Our target is prefoldin subunit 1 from Glycine subgenus Soja: MASISPSSSNTSPSAADLTKQLRLHEVAIAELNNQPSSRAVYQRDGNIFFRTTIQTATATEQKQLESAQAKLKSLN

Our starting binder is a nanobody: QVKLEESGGGSVQTGGSLRLTCAASGRTSSLKLMGWFRQAPGKEREFVSGIDLSGGIAGYADSVKGRFTISRDNAKNTVDLQMNSLKPEDTAIYYCAATGRSFFSENGDGVDYWGQGTQVTVSS

Structure prediction before any mutation:
Amino acid sequence: MASISPSSSNTSPSAADLTKQLRLHEVAIAELNNQPSSRAVYQRDGNIFFRTTIQTATATEQKQLESAQAKLKSLN
Amino acid sequence: QVKLEESGGGSVQTGGSLRLTCAASGRTSSLKLMGWFRQAPGKEREFVSGIDLSGGIAGYADSVKGRFTISRDNAKNTVDLQMNSLKPEDTAIYYCAATGRSFFSENGDGVDYWGQGTQVTVSS
Repeated sequence: MASISPSSSNTSPSAADLTKQLRLHEVAIAELNNQPSSRAVYQRDGNIFFRTTIQTATATEQKQLESAQAKLKSLN
Repeated sequence: QVKLEESGGGSVQTGGSLRLTCAASGRTSSLKLMGWFRQAPGKEREFVSGIDLSGGIAGYADSVKGRFTISRDNAKNTVDLQMNSLKPEDTAIYYCAATGRSFFSENGDGVDYWGQGTQVTVSS
């Protein structure tokens, strides 16, 4: 792991990075739930920043939360 | 706290161009998104364009796609909106917005910081 090119770990987030990502997604979901359900939002997902619904935006955040959880589990 | 200052507004004829600049100062490290909203007289404030500050990915309302381009300059802490092919319906007060949230609501509810606004007027 700590070879002269430990930056190979730079392509994968650390456990601390993943834990921070989990918290950010949890906060984003809570903030979306505080919006009126009919309100449109503009959200970045991948290389697209676009208009979407609260439901779709929440689903996107939830998917990313679950992805981070799976990666964190795989670091064992 | 964050302060936002807009510049570059003014009057142009239909088909003209303007470039708006928003300069951010203060504790900007917590911001995730910056962007522009506009409000015409008698209408609700609406999203125009936004950019994520980490990756620079831009988003646009359908009414401005292909005509407006948002960009950022991290060295100057500025976000610019290049407005081309302007139409009379683009006439509005344009507001810079910044938020620590991961999204903008379409009417700007929950935005953390606003500029004072700059007038853009497009005549026929």

The site combines a helical surface, including target Leu24, Ala28, Glu31 and Leu32, with strands running from Ala40 to Arg51. The binder's CDR3 pairs backbones with target Ala40 and Tyr42, while CDR2 sits by target Arg44. Numbering is sequential along each chain, with no antibody scheme.

Every structure and outcome here is a computed prediction, untested by experiment. Each round changes the best binder so far, which we call the incumbent.

## Round 1: Asp109

We begin with Asp109Asn in CDR3, where the aspartate forms a salt bridge with target Arg39. Once Asp109Asn is in the sequence, predicted affinity is lower. The asparagine only grazes target Gln35, and binder Asn107 loses its hydrogen bond to Arg39. The negative charge probably helps hold that arginine in place.

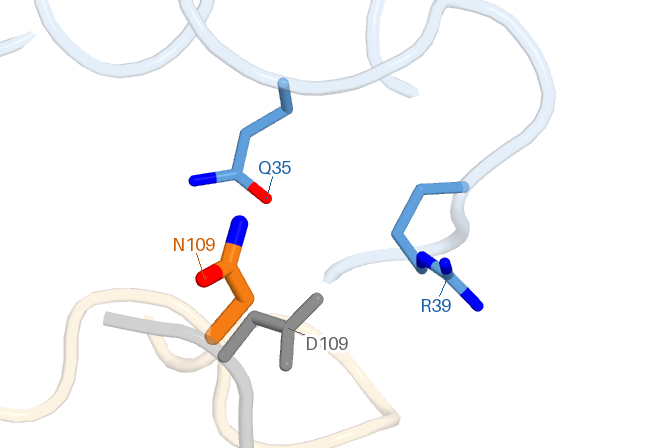
Asp109Asn near target Gln35 and Arg39, with the old side chain gray, the new one orange and target residues blue. Throughout, dashed lines are the polar contacts of just the one model drawn; only those that persist from model to model count as bonds in the text.

## Round 2: Gly50 and Ile57

Gly50Pro and Ile57Val arrive together in CDR2. The glycine brushes target Phe49; the isoleucine rests against Arg44, Asn47 and Ile48. For this variant, we'd expect binding to be far weaker than the incumbent's. No reliable complex emerges. Proline may distort the backbone, but we cannot separate the changes.

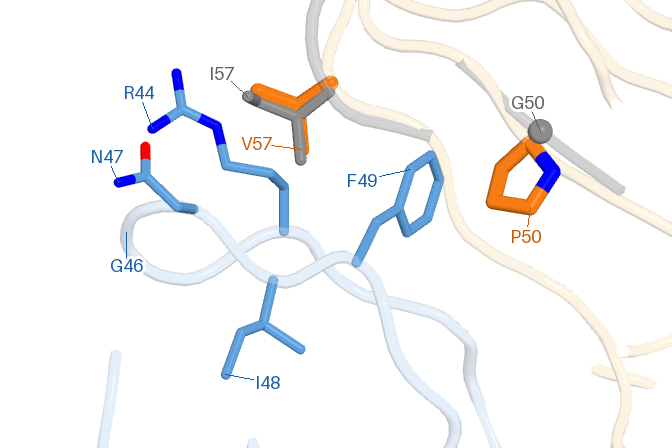
Gly50Pro and Ile57Val laid onto the earlier pose, near target Arg44, Asn47, Ile48 and Phe49.

## Round 3: Glu106

Next is Glu106Tyr. This CDR3 glutamate lies against target Arg39 and Ala40, pairs backbones with Ala40 and forms a salt bridge with Arg51. The predicted verdict is a large loss. The binder's placement becomes uncertain, plausibly because a neutral ring cannot replace an acid between two arginines.

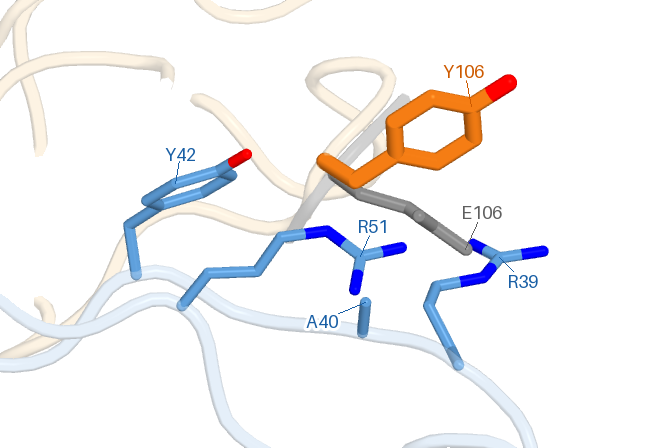
Glu106Tyr with target Arg39, Ala40, Tyr42 and Arg51.

## Round 4: Asp52 and Phe104

Asp52Asn changes CDR2's salt-bridge partner for target Arg44, and Phe104Asn changes a residue that pairs backbones with target Tyr42. Their modelled effect on binding is a steep reduction. With no dependable pose, we can only suspect the lost charge, the lost ring, or both.

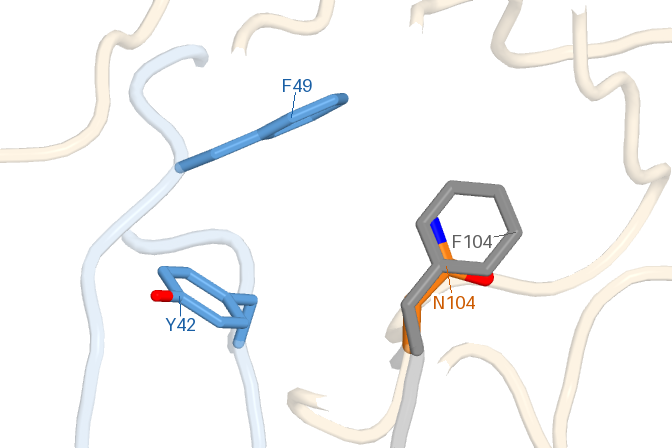
Phe104Asn beside target Tyr42 and Phe49.

## Round 5: Phe104

Phe104Tyr adds just a hydroxyl to that residue, whose backbone bonds to target Tyr42. All told, the variant is predicted to bind more weakly. The bond survives and the ring reaches target Phe49, but binder Ile57 leaves Arg44 and binder Phe103 leaves Gln35. Accommodating the hydroxyl may shift both loops.

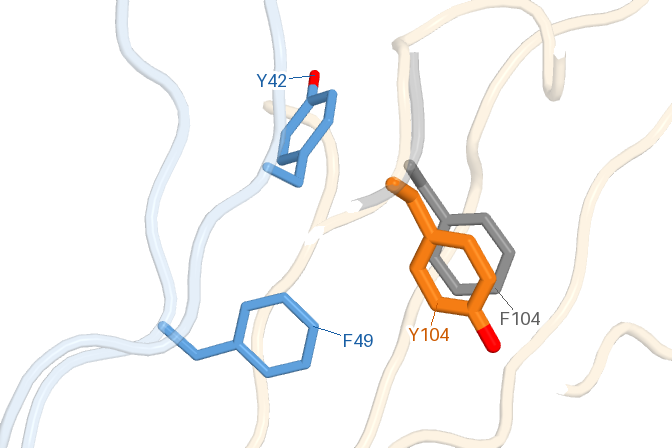
Phe104Tyr beside target Tyr42 and Phe49.

## Round 6: Gly50 and Ser105

Now we take Gly50Arg with Ser105Asn. The glycine skims target Phe49, and the serine hydrogen-bonds to Gln35 and Arg39. The variant's computed binding falls far below the incumbent's. No convincing arrangement appears. Arginine may not fit where glycine sat, though either change could be responsible.

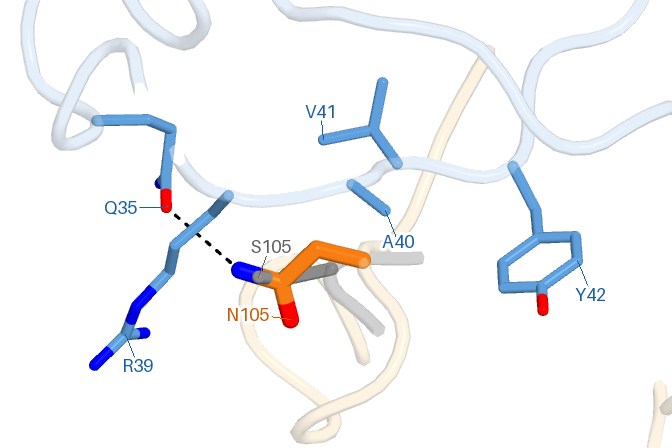
Ser105Asn among target Gln35, Arg39, Ala40, Val41 and Tyr42.

## Round 7: Ile51

Ile51Thr alters a CDR2 residue in only glancing contact with target Phe49. With it in place, predicted affinity drops. Threonine is equally peripheral, while binder Ile57 trades target Arg44 for Phe49. The cost may be indirect, through poorer support of the loop.

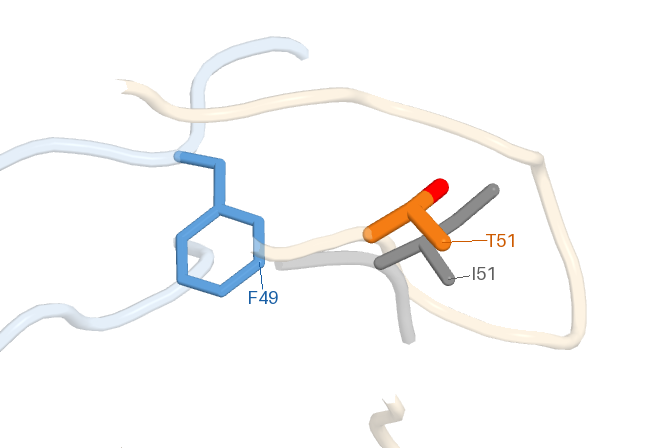
Ile51Thr near target Phe49.

## Round 8: Gly59

Gly59Ile puts a side chain on a CDR2 position that hardly reaches target Phe49. We'd expect this variant to bind more strongly, and it becomes the incumbent.

The isoleucine nestles against target Tyr42, Phe49 and Phe50, probably covering an aromatic patch that glycine left open. Binder Ser102 gains a backbone hydrogen bond with Arg44 and binder Phe103 reaches Ala28, although Ile57 and Phe103 give up some other contacts.

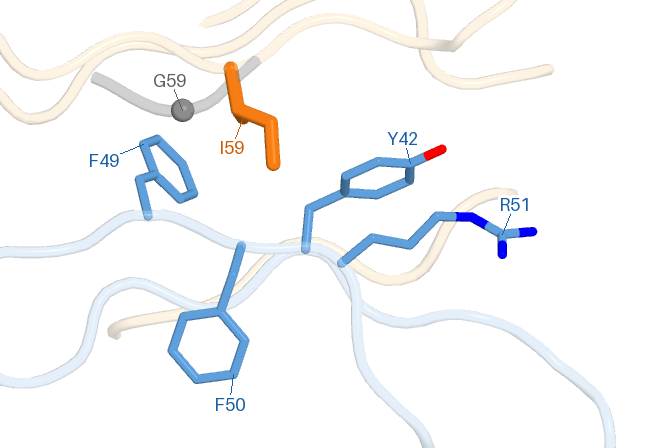
Gly59Ile with target Tyr42, Phe49, Phe50 and Arg51.

## Round 9: Arg101

Arg101Leu replaces a CDR3 arginine that now only grazes target Val27, Ala28 and Glu31. The predicted verdict is a large gain, so we carry it forward.

Leucine settles on Ala28, and binder Asp109 gains a backbone hydrogen bond to Gln35. This largely nonpolar stretch of helix likely suits a compact hydrophobe better than a flexible, loosely engaged charge.

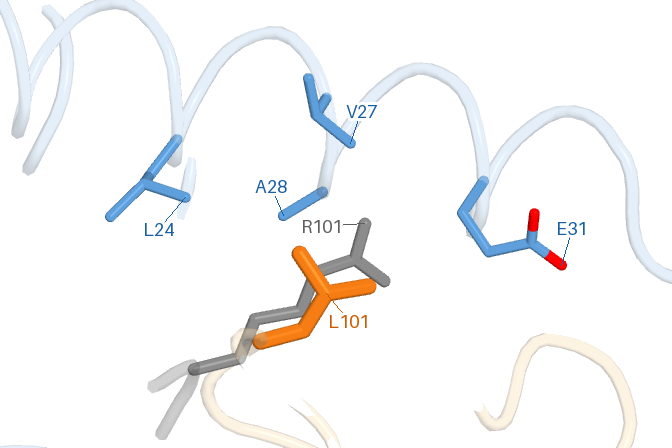
Arg101Leu with target Leu24, Val27, Ala28 and Glu31.

## Round 10: Phe103 and Phe104

Phe103Tyr comes with Phe104Leu. The first ring contacts target Ala28, Glu31, Leu32, Val41 and Gln43; the second residue pairs backbones with Tyr42. The modelled effect on binding is a reduction. The pairing persists, but Tyr103 lacks the Glu31 contact. Either the added hydroxyl or the missing ring could spoil the fit.

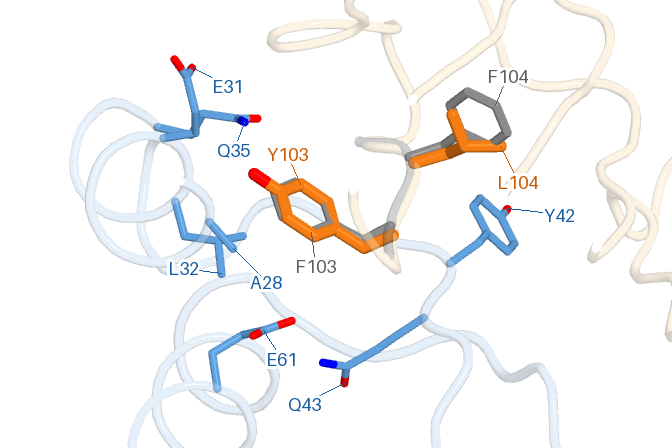
Phe103Tyr and Phe104Leu with target Ala28, Glu31, Leu32, Gln35, Tyr42, Gln43 and Glu61.

## Round 11: Gly55

Gly55Glu adds an acid at a CDR2 position with no lasting target contact. All told, the variant is predicted to bind about the same, and we keep glycine. The glutamate does form a salt bridge with target Arg44. Perhaps that adds little because binder Asp52 already partners this arginine.

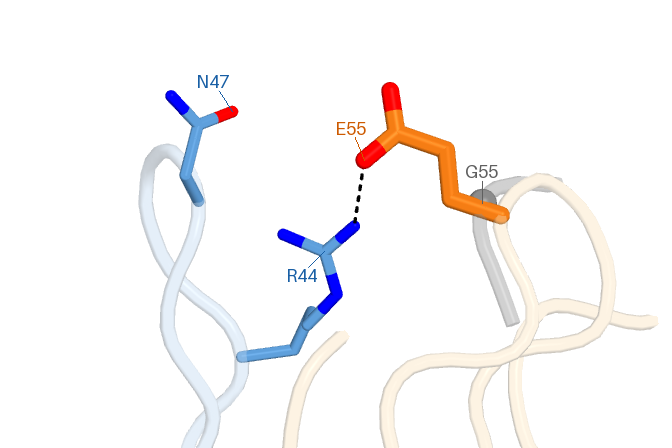
Gly55Glu near target Arg44 and Asn47.

## Round 12: Ser105

Ser105Trp replaces a serine currently hydrogen-bonded to target Gln35. The variant's computed binding trails the incumbent's by a wide margin. No trustworthy pose remains, suggesting that tryptophan is too bulky this close to the paired backbones.

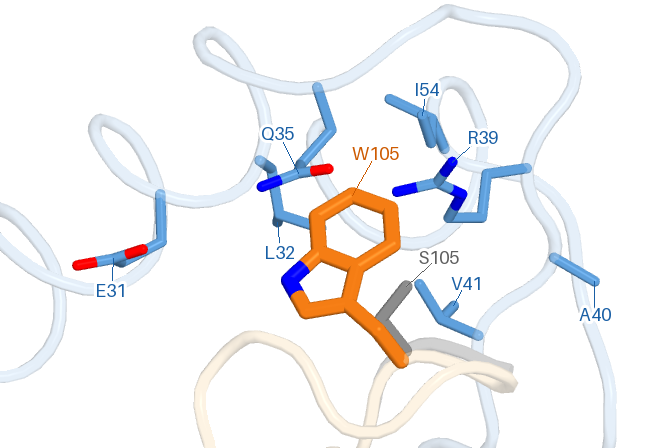
Ser105Trp among target Glu31, Leu32, Gln35, Arg39, Ala40, Val41 and Ile54.

## Round 13: Ile57 and Asp109

Ile57Arg accompanies Asp109Leu. The isoleucine leans on target Asn47, while the aspartate bonds to Gln35 and bridges to Arg39. Once both are in, predicted affinity is much lower. Arg57 hydrogen-bonds to Asn47's backbone, and Leu109 merely rests on Gln35. Losing the salt bridge is a plausible cause, as in round 1, but Arg57 may contribute.

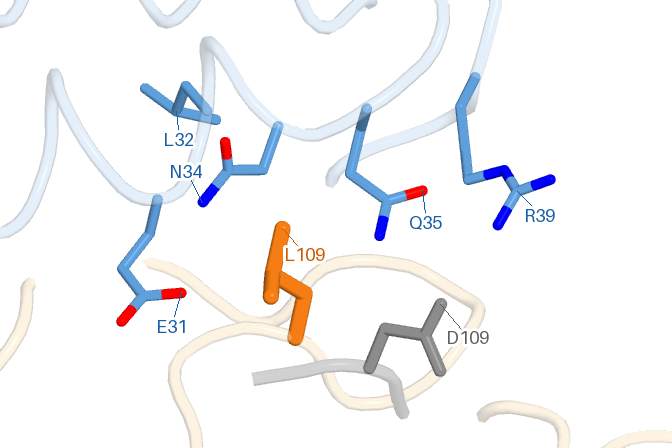
Asp109Leu with target Glu31, Leu32, Asn34, Gln35 and Arg39.

## Round 14: Ile59

Ile59Tyr enlarges the residue covering target Tyr42, Phe49 and Phe50. Here we'd expect weaker binding than the incumbent's. Tyrosine keeps all three neighbours and adds Arg51, so the contacts don't explain the result. Isoleucine's shape may simply fit better.

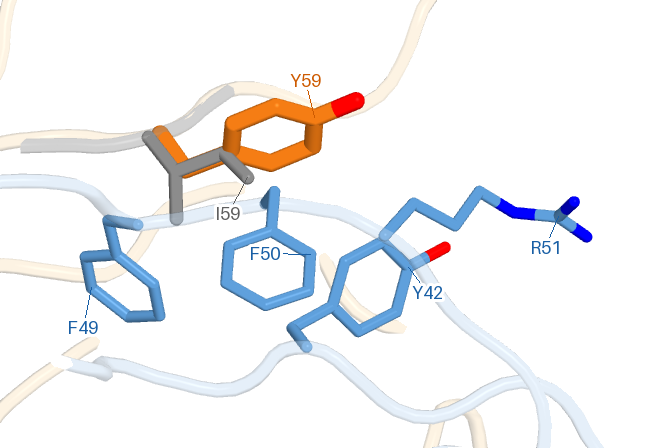
Ile59Tyr with target Tyr42, Phe49, Phe50 and Arg51.

## Round 15: Leu33

Leu33Ser changes a CDR1 leucine lying against target Arg44 and Phe49. The predicted verdict is a loss. Serine misses Arg44 and scarcely reaches Phe49, probably leaving a gap where there was hydrophobic packing.

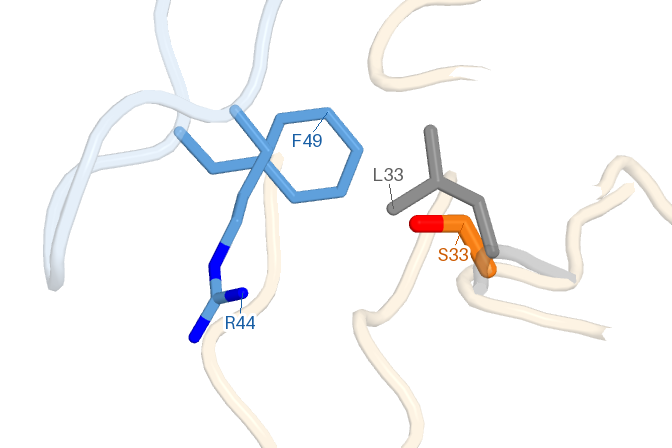
Leu33Ser near target Arg44 and Phe49.

## Round 16: Phe104

Phe104Trp puts a larger ring on the backbone partner of target Tyr42. The modelled effect on binding is a sharp reduction. The pairing holds, but binder Asp109 loses its backbone bond to Gln35, while binder Gly110 gains one to Glu31. The bulk may be pushing CDR3 into a less favorable shape.

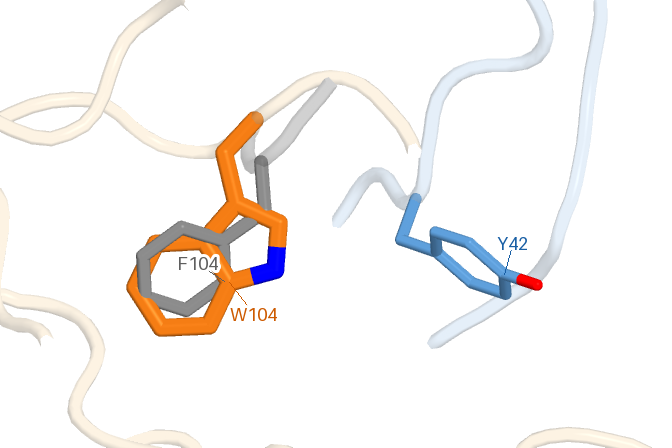
Phe104Trp beside target Tyr42.

## Round 17: Gly100 and Ser105

Gly100Arg is paired with Ser105Val in CDR3. The glycine just brushes target Leu24, and the serine hydrogen-bonds to Gln35. All told, the variant is predicted to bind more strongly, and it becomes the incumbent.

Arg100 lies against Leu24, Val105 fits against Gln35 and Arg39, and binder Phe103 exchanges Glu31 for Glu61. Arginine's long nonpolar stem and valine's compact branch could each improve packing, so neither gets sole credit.

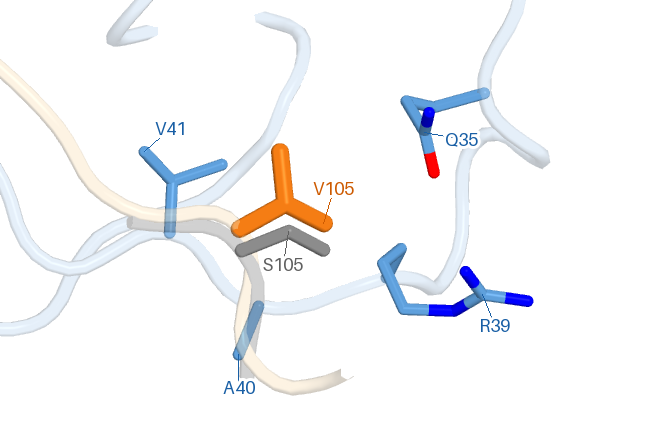
Ser105Val with target Gln35, Arg39, Ala40 and Val41.

## Round 18: Val105

Val105Tyr replaces the valine resting on target Gln35 and Arg39. The variant's computed binding falls short of the incumbent's. Tyrosine also reaches target Val41 and Ile54 and hydrogen-bonds to the backbones of Glu31 and Leu32, yet binder Asp109 loses hold of Gln35. As with tryptophan, crowding may be the price of a ring here.

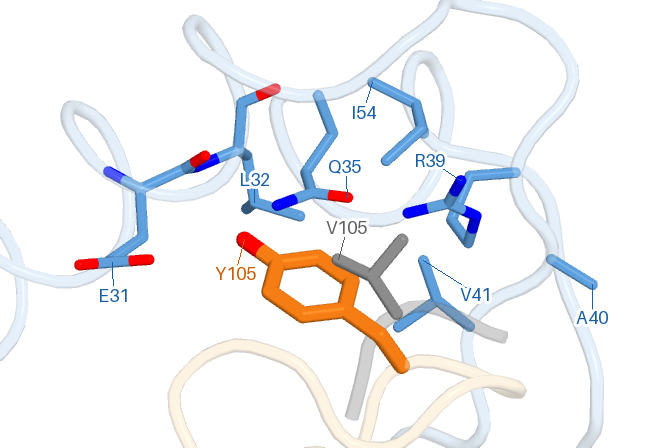
Val105Tyr among target Glu31, Leu32, Gln35, Arg39, Ala40, Val41 and Ile54.

## What this target wants

The best design comes from round 17. It carries Gly59Ile, Gly100Arg, Arg101Leu and Ser105Val, and is predicted to bind far better than the start, with a confidently modelled interface.

Its sequence is: QVKLEESGGGSVQTGGSLRLTCAASGRTSSLKLMGWFRQAPGKEREFVSGIDLSGGIAIYADSVKGRFTISRDNAKNTVDLQMNSLKPEDTAIYYCAATRLSFFVENGDGVDYWGQGTQVTVSS

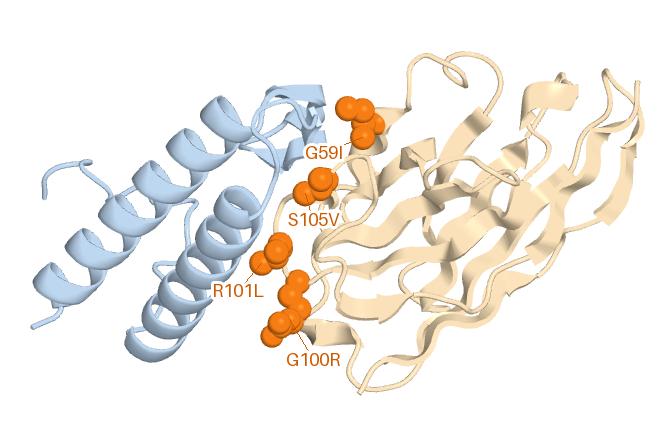
The final complex, target pale blue and binder pale orange, with side chains that differ from the start as orange spheres.

The predictions favor a CDR3 whose positions 102, 104 and 106 pair backbones with target Arg44, Tyr42 and Ala40. Around that, they favor acids facing the target's arginines: Glu106 for Arg51, Asp109 for Arg39 and, less certainly, Asp52 for Arg44. A second acid at Arg44 brings no clear benefit.

They also favor well-fitted hydrophobes: binder Leu33 and Ile59 on the aromatic patch around target Phe49, Leu101 on Ala28, and Phe103 between helix and strand. Binder positions 51 and 104 do best with their original isoleucine and phenylalanine, and Arg100 with Val105 is supported as a pair.

What they disfavor is removing those acids, shrinking Leu33, or putting tyrosine at binder position 59 and tyrosine or tryptophan at 104 or 105. Replacing Gly50 looks risky too, though it is never changed alone. On this surface, a side chain's fit appears to matter more than how many neighbours it touches.